The chemical problem at this site was to fit one protein surface against a largely helical patch of mixed aromatic, aliphatic and polar side chains, repaying the cost of any hydrogen bonds lost to water. The target was the bacterial 16S rRNA (guanine(966)-N(2))-methyltransferase RsmD, and the binder was a 63-residue miniprotein.

Target sequence: MRIIAGRFRGRTLAAPKTGAVRPTADRVREAVFSILGERVVGSRVLDLFAGTGALGLEALSRGARCAVFVDSHRPSVALIRANLERCGVRPPEGEVLVLSAAAAIFRLAFQSRLFDLIFMDPPYGKGWIGKTLALLEPISAPDALVVAEHHEHDPVTEPFPPWQIADRRRYGTVAVTFFRRGGDLSGNL

Starting binder: MDDDDDDDDDGDSSDDKRRLFRMFSLALKILEILSESDDDDDGLWEFAKPMLKKYKRRLRELR

All structures and binding outcomes here were computed, not measured. Each variant was built on the best design so far, called the baseline, and compared with it. Residues cited with numbers up to 63 belong to the binder, and higher numbers to the target.

## Variant 1

Versus the baseline, A27Q+I30S+D42P was predicted to be the weaker binder. Two nonpolar residues in the binder's first helix became polar, and proline, which lacks a backbone hydrogen-bond donor, entered the second. Neither design could be placed reliably on the target, so contacts offered no explanation.

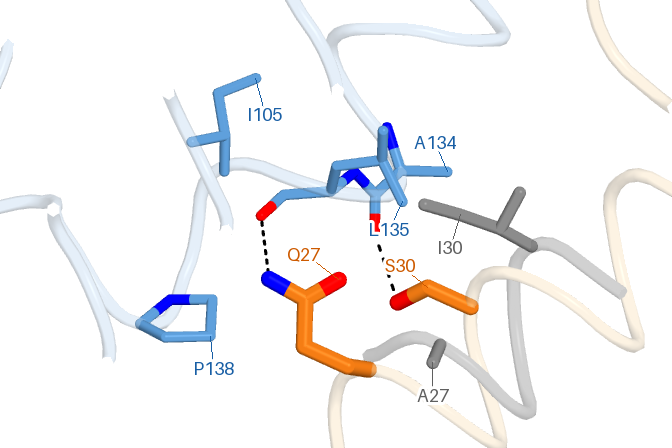
I30S and A27Q near target Ile105, Ala134, Leu135 and Pro138, with the old binder laid onto the new pose, old side chains gray, new ones orange and target residues blue. Here and below, any dashes link polar atoms that lie close in one sampled model; a bond that most other predictions lack is treated as absent in the text.

## Variant 2

With S37D included, the binder was expected to track the baseline closely. The replacement added negative charge to the loop between the helices, but the binding geometry remained uncertain and the starting design was retained.

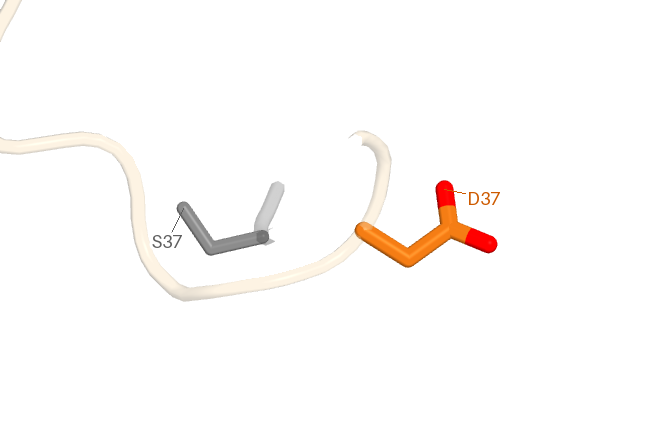
S37D, with no target residue close enough to be drawn.

## Variant 3

Relative to the baseline, L26S+D42G+L44F gave poorer predicted binding. The first helix lost a leucine, while the second gained a flexible glycine and an aromatic ring. Without a trustworthy pose for either design, the cause remained open.

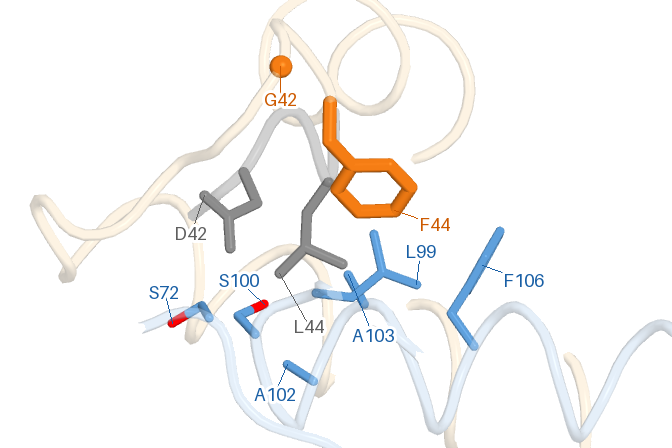
L44F and D42G near target Ser100, Ala102, Ala103 and Phe106.

## Variant 4

Versus the baseline, D15R+A48L was computed to be by far the stronger binder, and both replacements were kept. A credible pose emerged, in which Leu48 on the second helix rested against target Phe106. Arg15, on the first helix, made no lasting target contact. Leucine reaches farther than alanine and plausibly covered the aromatic ring better, although the charge reversal at position 15 could also have contributed.

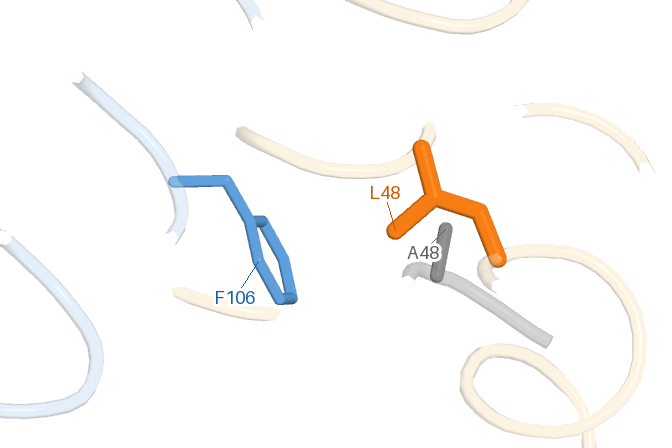
A48L beside target Phe106.

## Variant 5

With R18M+I33M+M51F included, the binder was expected to underperform the baseline. Position 18 lost a glancing contact with target Leu189, while Met33 met Lys131 and Leu135 as isoleucine had. Phe51 reached target Phe106, which Met51 had not, but binder Tyr55 lost its contact with that ring. The two aromatic side chains may have competed for space.

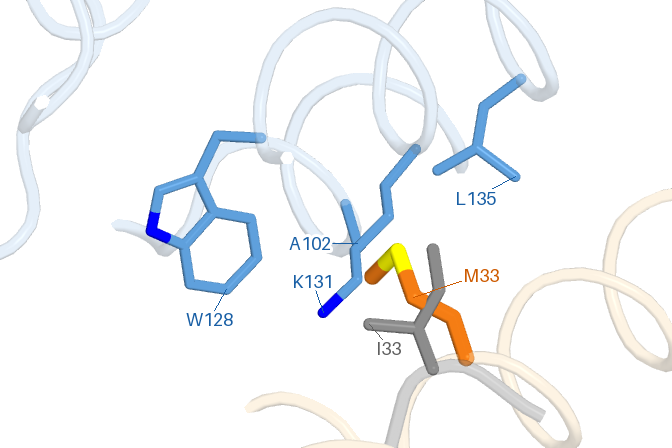
I33M near target Ala102, Trp128, Lys131 and Leu135.

## Variant 6

Relative to the baseline, R18V+I33E made a far poorer predicted binder, with no dependable pose. Arg18 had only grazed target Leu189, whereas Ile33, on the first helix, had lain against Lys131 and Leu135. A nearby lysine might seem to invite glutamate, but stripping water from a carboxylate beside leucine is costly, which may explain part of the loss.

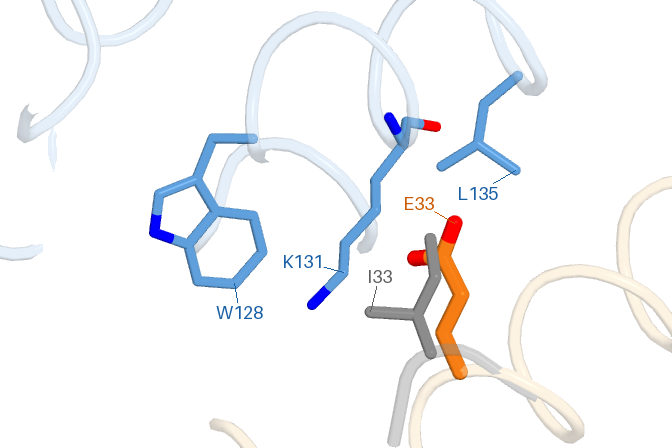
I33E near target Trp128, Lys131 and Leu135.

## Variant 7

Versus the baseline, R22M was predicted to be the stronger binder, and it was carried forward. Arg22, on the first helix, had no stable target partner, but Met22 settled against Pro138. This single replacement suggested that a flexible, uncharged side chain suited the nonpolar proline ring.

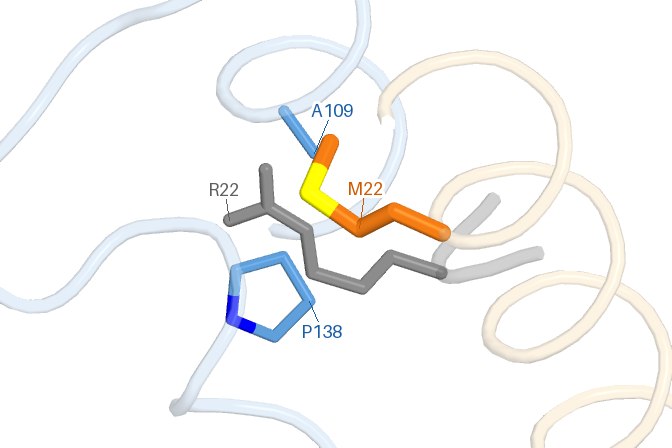
R22M near target Ala109 and Pro138.

## Variant 8

With M22F+L26M included, the binder was expected to fall far short of the baseline. Met22 had covered target Pro138, and Leu26 had nestled among Ile105, Phe106 and Leu135; afterward, the pose was uncertain. Both replacements were hydrophobic, so the likely difficulty was shape, at either position or both.

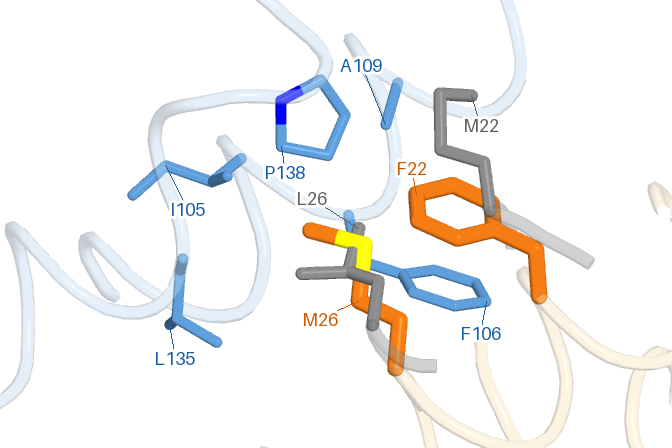
L26M and M22F near target Ile105, Phe106, Ala109, Leu135 and Pro138.

## Variant 9

Relative to the baseline, K29Q+I33V+F47Q gave much poorer modelled binding and no reliable placement. Lys29 had hydrogen-bonded to the backbone of target Ala134 and leaned on Leu135. Ile33 had contacted Trp128, Lys131 and Leu135, while Phe47, on the second helix, had met Phe106. All three replacements removed nonpolar surface, a plausible cause, but their effects could not be separated.

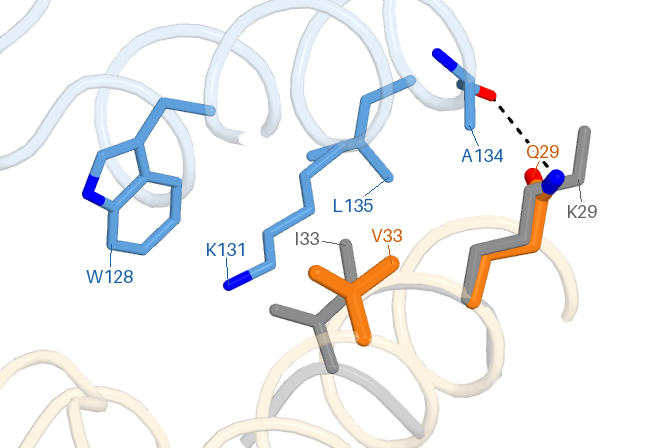
I33V and K29Q near target Trp128, Lys131, Ala134 and Leu135.

## Variant 10

Versus the baseline, M23Y+D42N was computed to be much the weaker binder, and its pose became doubtful. Met23, on the first helix, had fitted against target Phe106, Ala109 and Phe110. Asp42 had touched Ala103 and hydrogen-bonded to both the side chain and backbone of Ser100. Tyrosine may have been too bulky, or neutral asparagine a poorer hydrogen-bond acceptor.

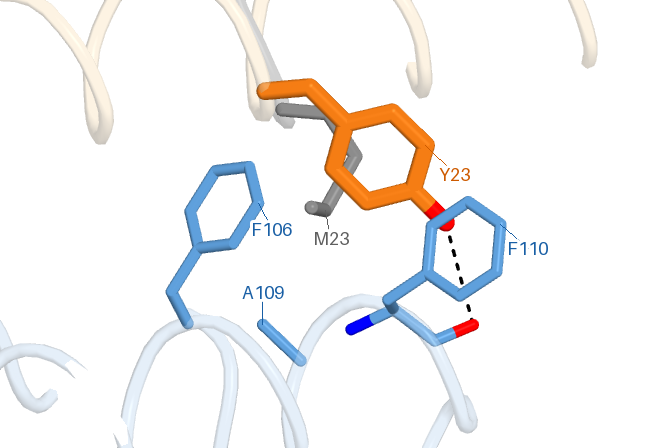
M23Y near target Phe106, Ala109 and Phe110.

## Variant 11

With L26I+F47V included, the binder was expected to trail the baseline by a wide margin. Leu26 had contacted target Ile105, Phe106 and Leu135, and Phe47 had also met Phe106, but the variant could not be positioned with confidence. Both new residues branch close to the backbone, and valine is much smaller than phenylalanine, so packing or helix stability may have suffered.

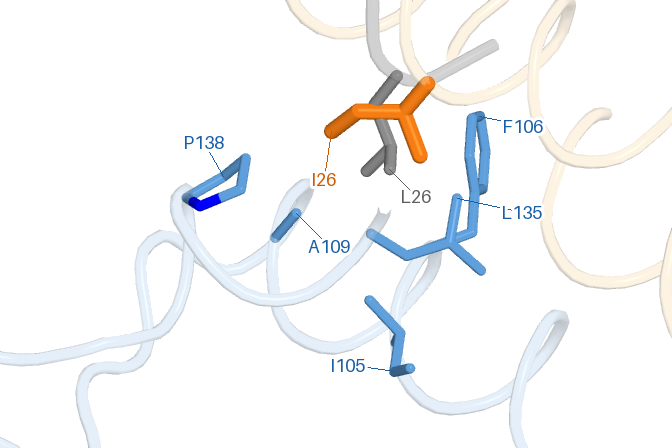
L26I near target Ile105, Phe106, Ala109, Leu135 and Pro138.

## Variant 12

Relative to the baseline, E46R+L52A made a better predicted binder, which became the new baseline. Neither second-helix position held a target contact before or after, so contacts did not explain the gain. An indirect effect of charge or helix packing was possible.

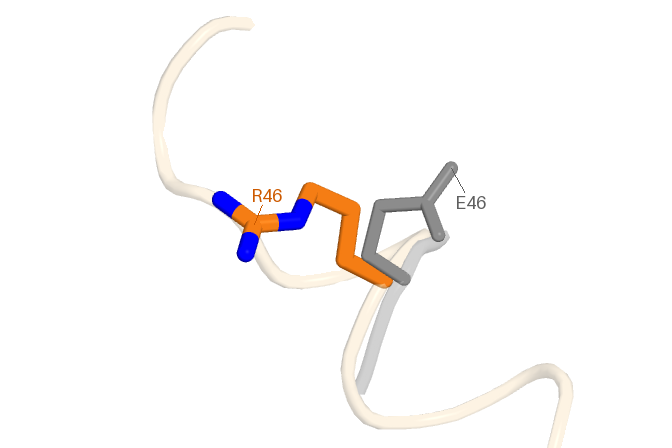
E46R, with no target residue near enough to show.

## Variant 13

Versus the baseline, K17R+S37D+P50G was modelled as the stronger binder, and all three replacements were adopted. Positions 17 and 50 still lacked target partners, while Asp37 in the loop newly brushed Trp128. Elsewhere, binder Met51 gained contact with Phe106 and Leu44 lost contact with Ala102. Removing proline may have let the second helix resettle. S37D alone had made little difference earlier, though in a design without a defined pose.

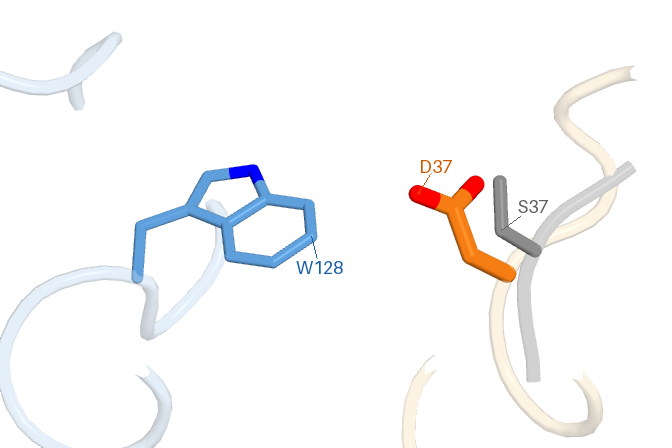
S37D beside target Trp128.

## Variant 14

With R19H+L48V included, the binder was expected to roughly match the baseline, which was retained. Arg19, on the first helix, had hydrogen-bonded to target Ser112; His19 instead lay against Phe110. The shorter Val48 lost leucine's contact with Phe106. Either the changes offset each other or neither mattered much in this design.

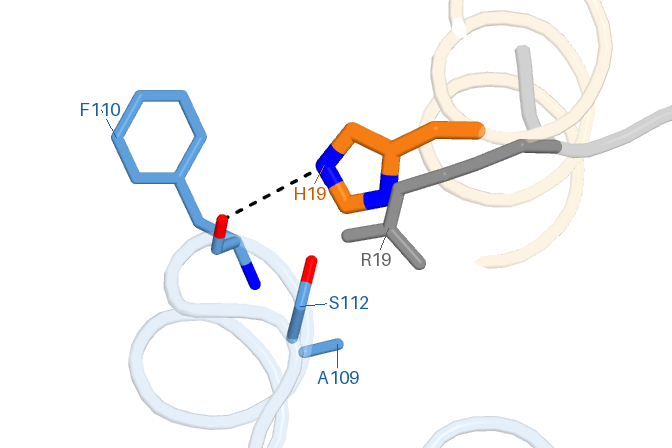
R19H near target Ala109, Phe110 and Ser112.

## Variant 15

Relative to the baseline, S13R+D40P+W45Y improved predicted binding and was carried forward. These positions, in the first helix, loop and second helix respectively, made no persistent target contact in either design. Proline may have stiffened the loop, or reduced negative charge may have helped, but the contacts gave no answer.

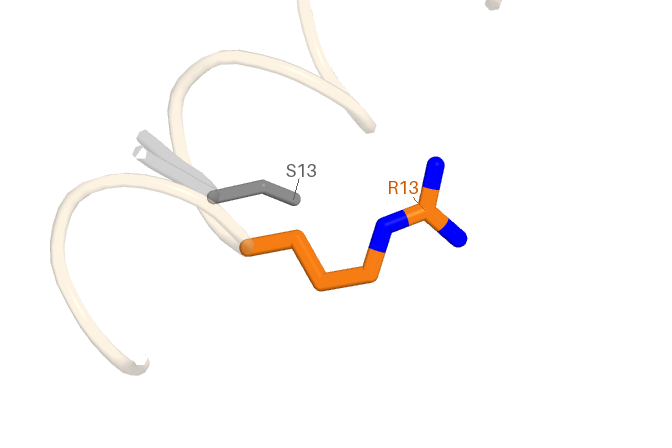
S13R, with no target residue within drawing range.

## Variant 16

Versus the baseline, R19F was predicted to be about as good a binder, and it was not adopted. Arg19 had hydrogen-bonded to target Ser112 and the backbone of Phe110, whereas Phe19 packed against Phe110. Nonpolar contact apparently compensated for the lost hydrogen bonds.

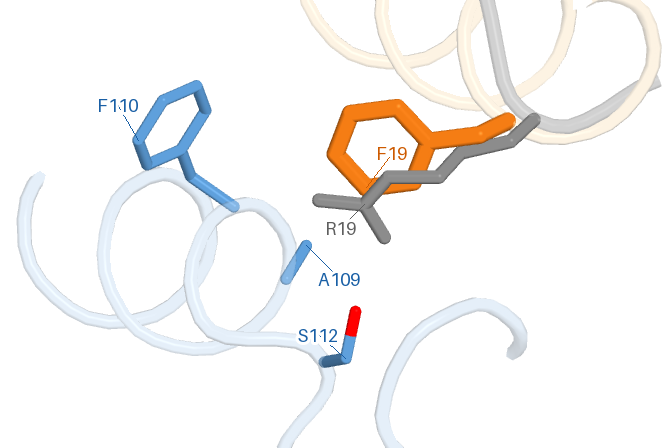
R19F near target Ala109, Phe110 and Ser112.

## Variant 17

With D37N+Y55A included, the binder was expected to underperform the baseline. Asp37 had skimmed target Trp128, and Asn37 lightly touched both Trp128 and Lys131. On the second helix, Ala55 lost the contact that tyrosine had made with Phe106. That loss seemed the likelier cause, although it was not tested alone.

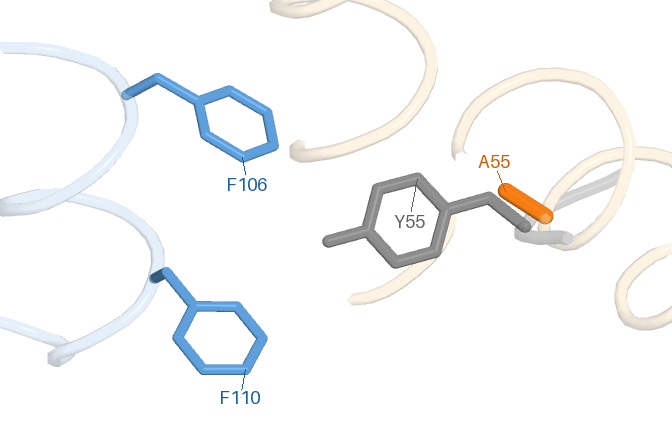
Y55A near target Phe106 and Phe110.

## The final design and the target's preferences

The best design overall was variant 15, which carried D15R+A48L, R22M, E46R+L52A, K17R+S37D+P50G and S13R+D40P+W45Y. It was predicted to bind far better than the start, with a confidently modelled interface.

Final binder: MDDDDDDDDDGDRSRDRRRLFMMFSLALKILEILSEDDDPDDGLYRFLKGMAKKYKRRLRELR

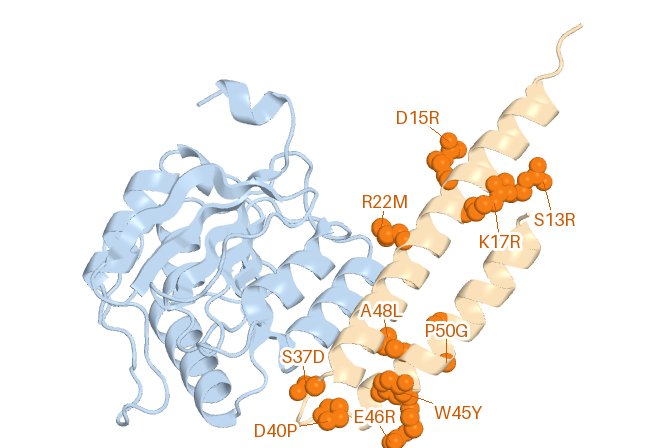
The final complex, with the target pale blue, the binder pale orange and side chains that differ from the start as orange spheres.

The predictions favored a hydrophobic face spread over two helices and centered on target Phe106. On the binder's first helix, they favored flexible methionines at 22, against Pro138, and at 23, against Phe106, Ala109 and Phe110. Branched aliphatic residues continued the stripe: Leu26 and Ile30 bridged Phe106 and Leu135, and Ile33 met Trp128, Lys131 and Leu135. On the second helix, Leu44 covered Ala103, while the large side chains of Phe47, Leu48, Met51 and Tyr55 surrounded Phe106. Position 19 accepted either hydrogen-bonding arginine or an aromatic ring, and several predicted gains came from replacements outside the contact surface.

The predictions disfavored variants that put aromatic rings at 22 or 23, reshaped Leu26, placed a charge at 33, or shrank Phe47 or Tyr55. Because each of those changes came with others, they were cautions rather than isolated effects. Together they suggested that this target needed nonpolar side chains of well-matched size and shape.